# Designing a minibinder for an AAA family ATPase

The target is an AAA family ATPase from an Elusimicrobiota bacterium.

Target sequence: MRDSRLIFIMGKRGSGKSLTATLFALFYKIKGFKVYSNMQRLKLADGHIKDYNKHFWDDNDNSPKVLIIDEAQKDLDSRRAMSDDNIGYTNIIAQSRKNNLDIIITSTRYHNIDVRVRDIVDYYILPHFNKKNNILTLYYYDDSQELTKIKNYHIPNWLFNLYDTTEKILPDTFERDNNEK

Starting binder: NKKDDKKKIKVAKKILKTVKKTLGGKFKNGDDDDDDDDFFFDDDDDMDAMLLKLVKKLEKTLKKLEKGELDEEDYSDNPDSAYSYAQTIKLILQ

Predicted complex (target, then binder):
Amino acid sequence: MRDSRLIFIMGKRGSGKSLTATLFALFYKIKGFKVYSNMQRLKLADGHIKDYNKHFWDDNDNSPKVLIIDEAQKDLDSRRAMSDDNIGYTNIIAQSRKNNLDIIITSTRYHNIDVRVRDIVDYYILPHFNKKNNILTLYYYDDSQELTKIKNYHIPNWLFNLYDTTEKILPDTFERDNNEK
Amino acid sequence: NKKDDKKKIKVAKKILKTVKKTLGGKFKNGDDDDDDDDFFFDDDDDMDAMLLKLVKKLEKTLKKLEKGELDEEDYSDNPDSAYSYAQTIKLILQ
């Protein structure tokens, strides 16, 4: 039986939160996970979320899954606990073990995230991205706010292309799927 | 359905062939990495190794699909995963 994880990536704008989420999406893809995300530019995603109240995976698909919620303060704000979007996300997160679902959340503010989500976080990560040398440093904290690990990654340029669409491309994925014989 | 599976495998094989030509023979020896499937965030993996891991995963998955030697505990032993690995490699190499 696989333990589902909830990972909370936090820090101010420009610290590397979306970059870290993309790096972790790659790690999950390498492990064979299906990736779902509200990051509309995340090319690694198997599905992009626009409607927070709709079920976004096939119940017959028992594959392990990860849900990546970027800028969660917008969707999981404790000051809007009764909004439809907050209720939908909170219910999905609360049932993550039943659904074989890992969760990654990025946010600029810890205290604005709904307490029901914060109470089940397994790992806290504070990124620091140095643009001069392209080194991403990840500081890992446990539930007791103790630093448990530091990881450094030299980020290659191609990683940025996985979530940043700098060219307008015809729907190549659609044509590729339809044109193969 | 089976038609979609065949299409996914065909695309994945084409991408694998292309990437092997582009990167040369560094990974052709059929080396099975003894990766532990512990918490994969704990590994000291460099980013240059990630492409190699994807290619090895794709090759291993395609070999298992060809031979029919599928491990039900390995959720990546299916055409969807092979396709996913291949598309990820293509995105990296764009």
């Amino acid at each position: 039986m696989r333990d589902s994880r909830l990972i909370f990536i936090m820090g101010k704008r420009g610290s590397g939160k979306s970059l870290t989420a993309t790096l972790f999406a790659l790690f999950y893809k390498i492990k064979g996970f299906k990736v779902y995300s509200n990051m509309q530019r995340l090319k690694l995603a198997d599905g992009h979320i626009k409607d927070y109240n709709k079920h976004f995976w096939d119940d017959n698909d028992n594959s392990p899954k990860v849900l990546i919620i970027d800028e969660a303060q917008k969707d999981l704000d404790s000051r809007r606990a009764m909004s439809d979007d907050n209720i939908g996300y909170t219910n999905i997160i609360a049932q993550s073990r039943k659904n074989n679902l890992d969760i990654i959340i990025t946010s600029t503010r810890y205290h604005n995230i709904d307490v029901r989500v914060r109470d089940i976080v397994d790992y806290y990560i504070l990124p620091h991205f140095n643009k001069k040398n392209n080194i991403l440093t990840l500081y890992y904290y446990d539930d007791s706010q103790e630093l448990t690990k530091i990881k450094n990654y030299h980020i290659p340029n191609w990683l940025f292309n996985l979530y940043d669409t700098t060219e307008k491309i015809l729907p190549d994925t659609f044509e590729r799927d339809n044109n193969e014989k | 359905n089976k038609k979609d599976d065949k299409k996914k495998i065909k695309v994945a094989k084409k991408i694998l062939k292309t990437v092997k030509k582009t990167l040369g023979g560094k990974f052709k020896n059929g080396d099975d990495d003894d990766d532990d499937d512990d918490f994969f965030f704990d590994d000291d993996d460099d980013m240059d190794a990630m492409l190699l891991k994807l290619v090895k995963k794709l090759e291993k998955t395609l070999k298992k699909l060809e031979k029919g030697e599928l491990d039900e505990e390995d959720y990546s032993d299916n055409p969807d995963s092979a396709y996913s690995y291949a598309q990820t490699i293509k995105l990296i190499l764009q």

All structures and binding effects here are computed, not measured, and may be mistaken.

## F39Y, F41L, K53N

In the binder's loop, F39 rests on target R5 and F41 on target I7 and F24, while helix 2's K53 grazes target I30. What does swapping them do?

Prediction: The mutant ranks lower. Y39 has no stable partner, L41 only brushes target K151, and binder D44 loses its salt bridge there. Lost hydrophobic packing may contribute.

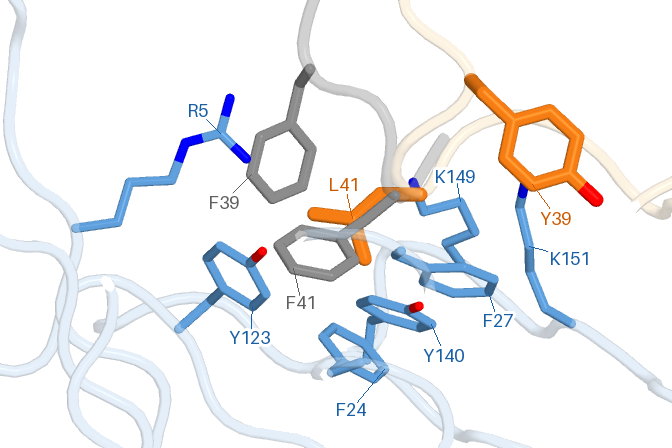
F41L and F39Y near target R5, F24 and K151, with old side chains gray, new ones orange and target residues blue. Each close-up shows one of several predicted models, with close polar atoms joined by dashes; only those that persist from model to model count as bonds in the text.

## F39M, F41Y, Y85N

The same loop positions change alongside helix 3's Y85, which lies against target I30 and G32. How does this mutant fare?

Prediction: Computed binding goes down. M39 adds target Y28, K31 and F33, and Y41 moves to F27 and Y153, but N85 merely skims K29. Losing its ring may outweigh those gains.

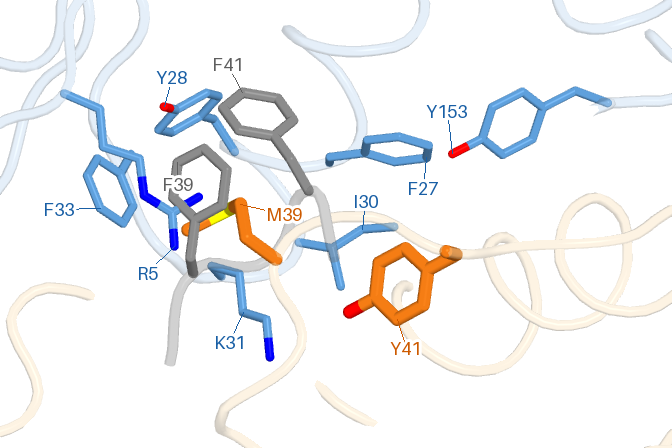
F41Y and F39M near target F27, Y28 and Y153, with the old binder overlaid on the new pose.

## D37W, D42N, I92L

Loop residue D37 lacks a steady partner, D42 salt-bridges target K149, and helix 3's I92 touches target W158. Do these swaps help?

Prediction: Predicted affinity decreases. W37 reaches target K31 and L92 adds L162, but the salt bridges to target K149 and K151 disappear, possibly costing more.

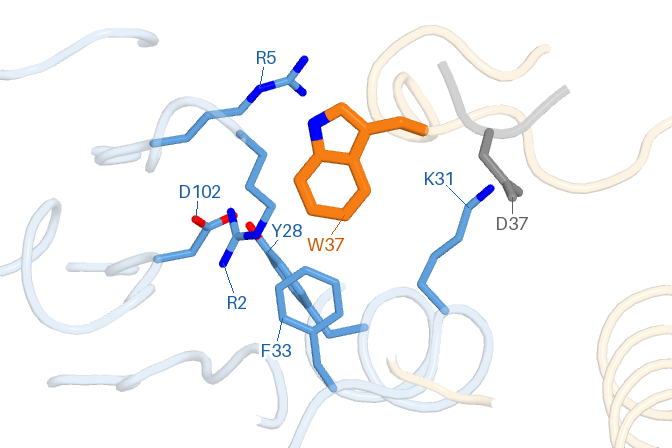
D37W near target Y28, K31 and F33.

## F40M, S84G, I92V

The loop's F40 sits against target F27 and Y28. On helix 3, S84 hydrogen-bonds to target K29 and I92 meets W158. What do smaller residues do?

Prediction: The mutant ranks far worse. M40 loses target Y28 and G84 loses the hydrogen bond, while V92 keeps W158. Glycine may also loosen the helix.

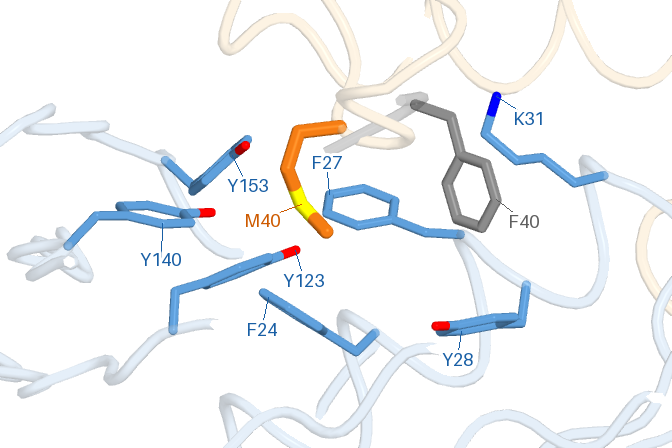
F40M near target F24, F27 and Y28.

## K10E, Y85T, I92W

Helix 1's K10 has no lasting contact, Y85 covers target I30 and G32, and I92 meets W158. What follows from replacing them?

Prediction: Binding is far less likely, by the model. No reliable pose emerges, so crowding by the bulky W92 is only a guess.

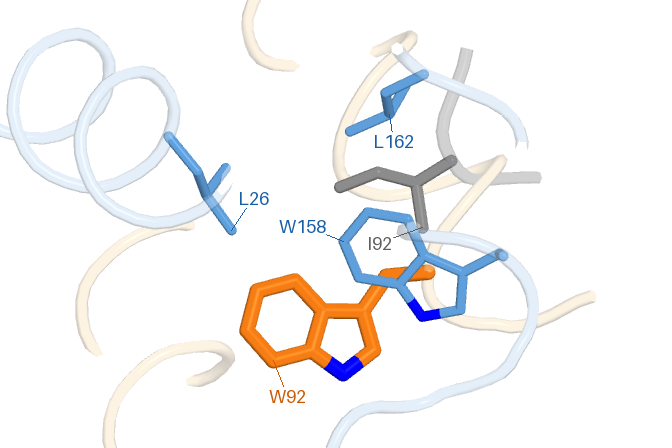
I92W near target L26, W158 and L162.

## T18A, D42S, L51F

T18 in helix 1 and L51 in helix 2 lack steady contacts, while D42 engages target K149 and K151. Which way does the ranking go?

Prediction: The mutant ranks higher and becomes the incumbent. S42 keeps only the backbone bond to target K151, and F51 grazes W158. The pose shifts, pairing binder D38 with target R5 and setting binder F39 on target F27 and I30, which may explain the gain.

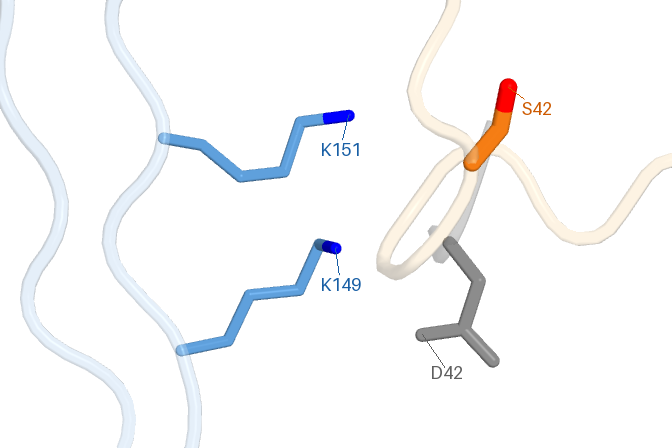
D42S near target K149 and K151.

## D38S, L54I, T88L

D38 pairs with target R5, helix 2's L54 touches target I30, and helix 3's T88 touches target L44. How do the replacements compare?

Prediction: Computed binding drops sharply, and the pose is uncertain. Removing the charge that complements target R5 is one plausible cause.

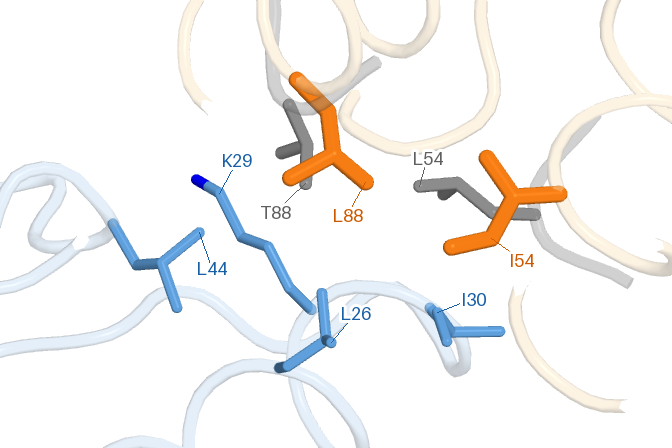
T88L and L54I near target I30 and L44.

## F40I, L54Q, K57F

F40 now nestles among target I7, F24, F27 and Y28. Helix 2's L54 leans on target I30, which K57 brushes. What happens when they change?

Prediction: This mutant ranks far lower, without a dependable pose. Branched isoleucine may fit the pocket poorly, and polar glutamine may not suit target I30.

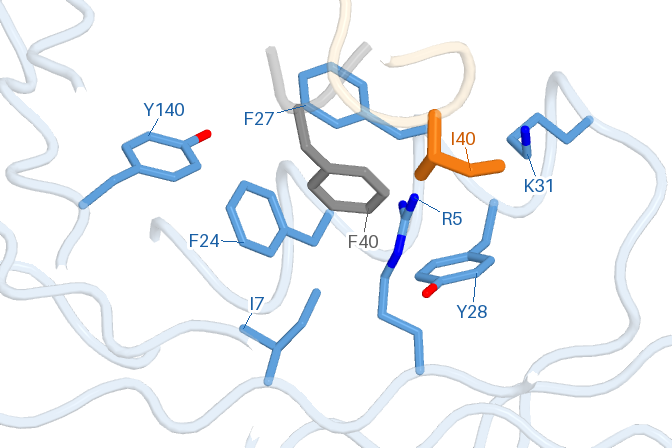
F40I, overlaid on the earlier pose, near target I7, F24, F27 and Y28.

## D37E, F41E, Y85R

D37 grazes target K31, F41 lies on target Y123, Y140 and K149, and Y85 covers I30 and G32. How do charged replacements fare?

Prediction: Predicted affinity increases, giving a new incumbent. E37's backbone bonds to target K31, E41 hydrogen-bonds to Y123 and salt-bridges K149, and R85 bonds to the target backbone at K29 and I30. Arginine probably suits the exposed carbonyls at this helix end, though no swap is tested alone.

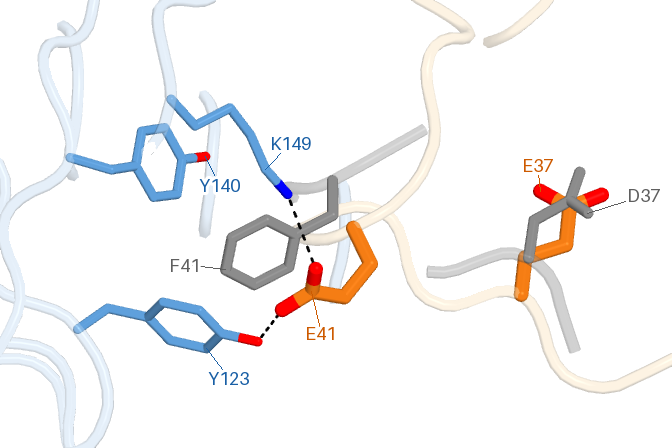
F41E and D37E, with target Y123, Y140 and K149.

## F39H, M47Q, S76D

F39 contacts target F27, I30 and K31, helix 2's M47 contacts target L23, P156 and W158, and loop residue S76 touches target G32. What does greater polarity do?

Prediction: By the model, the mutant is much less likely to bind. Its placement is unresolved, but burying polar groups against greasy patches could be costly.

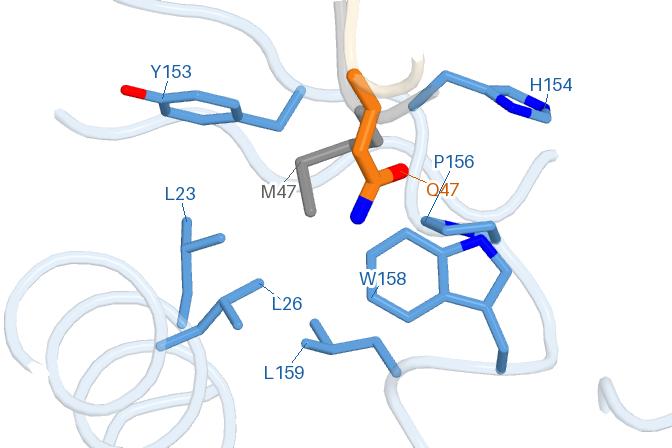
M47Q, overlaid on the earlier pose, near target L23, P156 and W158.

## D35E, D45T, S81I

In the loop, D35 has no steady partner and D45 touches target Y153. Helix 3's S81 meets target G32. Where does this mutant rank?

Prediction: It ranks better and takes over as incumbent. T45 spans target K151 to Y153, bonding to N152's backbone, and I81 covers target G32 to K34. E35 stays unengaged, so those broader contacts probably matter most.

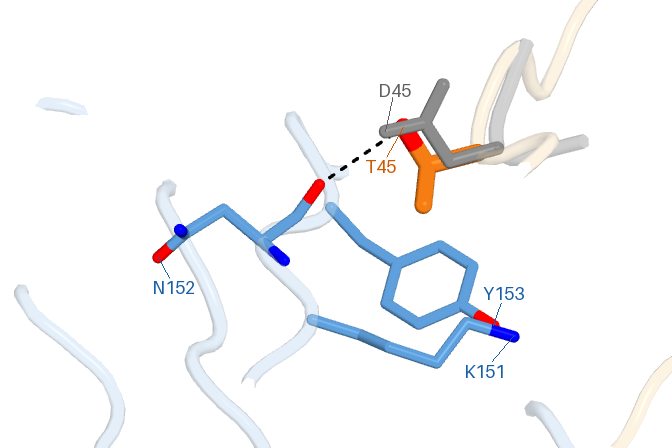
D45T near target K151, N152 and Y153.

## D38L, R85N, Q94M

D38 pairs with target R5, R85 bonds to target K29 and I30, and terminal Q94 to target N161. What comes of exchanging them?

Prediction: Predicted affinity decreases greatly. L38 touches target R5 without a salt bridge, N85 hardly reaches K29, and M94 disengages. The missing polar bonds likely contribute.

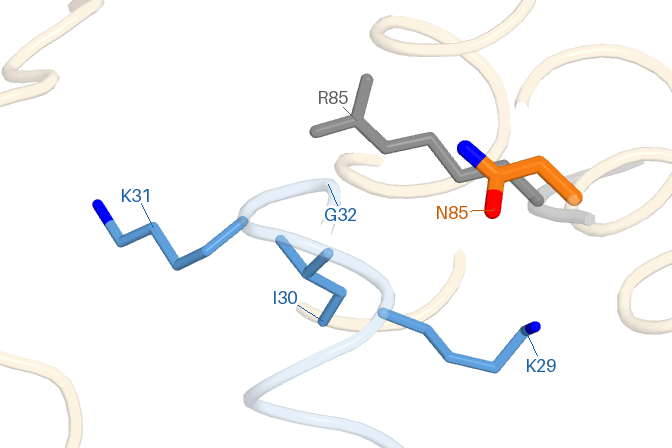
R85N near target K29 and I30.

## S42D, I81S, R85Y

S42's backbone bonds to target K151, I81 covers target G32 to K34, and R85 holds K29 and I30. What if the starting residues return?

Prediction: The mutant ranks much worse. D42 keeps the backbone bond, but S81 loses its contacts and Y85 meets only target G32, suggesting that helix 3 loses its grip.

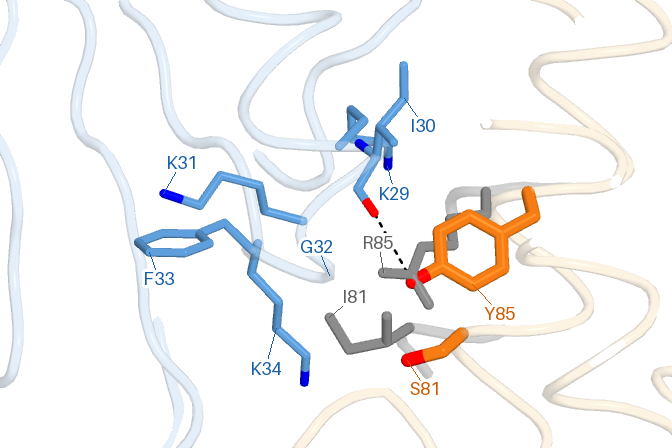
R85Y and I81S near target K29 through K34.

## D38V, I81M, R85Q

D38 pairs with target R5, while I81 and R85 line the target stretch from K29 to K34. How do these alternatives do?

Prediction: Computed binding goes down steeply. M81 preserves its contacts, but V38 barely reaches target R5 and Q85 loses the bond to I30. Losing the two charged side chains seems the likelier cause.

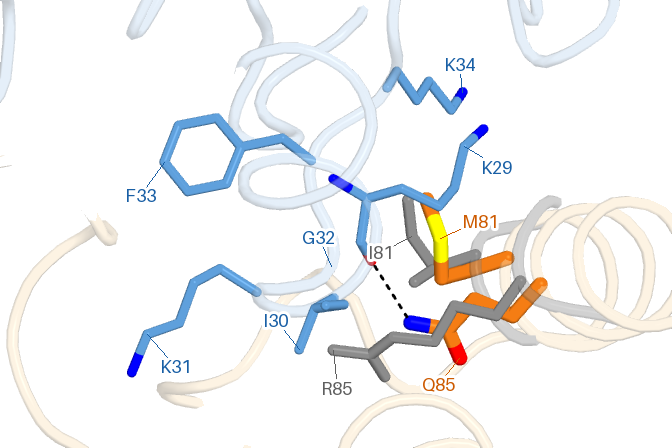
I81M and R85Q near target K29 through K34.

## F40L, T45N, M50I

F40 fills the pocket around target F24, T45 spans target K151 to Y153, and helix 2's M50 touches target F27. What do these swaps bring?

Prediction: The ranking is essentially unchanged, and the incumbent stays. L40 gives up target F27 and Y28 but gains R5 and a backbone bond to K149, perhaps compensating. N45 still bonds to target N152, and I50 retains F27.

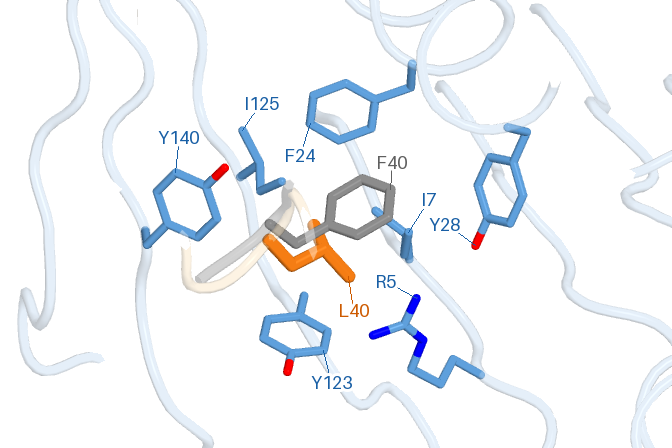
F40L near target R5, I7, F24 and Y123.

## What this target wants

The best design carries T18A, D35E, D37E, F41E, D42S, D45T, L51F, S81I and Y85R. It ranks far higher than the start, with a confidently predicted interface.

Final binder: NKKDDKKKIKVAKKILKAVKKTLGGKFKNGDDDDEDEDFFESDDTDMDAMFLKLVKKLEKTLKKLEKGELDEEDYSDNPDIAYSRAQTIKLILQ

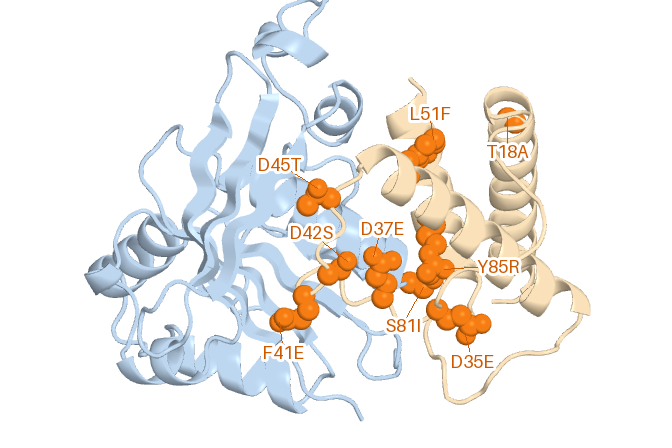
The final complex, target pale blue and binder pale orange, with changed side chains as orange spheres.

The predictions favor hydrophobic binder residues at 39, 40, 47 and 54 along the target helix from L23 to K31, with I81 over target G32 to K34 and I92 against W158. Around them, they favor acids at 38 and 41 facing target R5 and K149, a neutral hydrogen-bonding residue at 45, and arginine at 85 to reach the target's backbone.

Because swaps come in groups, individual effects remain inferences. Leucine at 40 appears tolerated, but the predictions discourage neutralizing D38, shortening R85, putting polar residues at 47, 54 or 81, and replacing I92.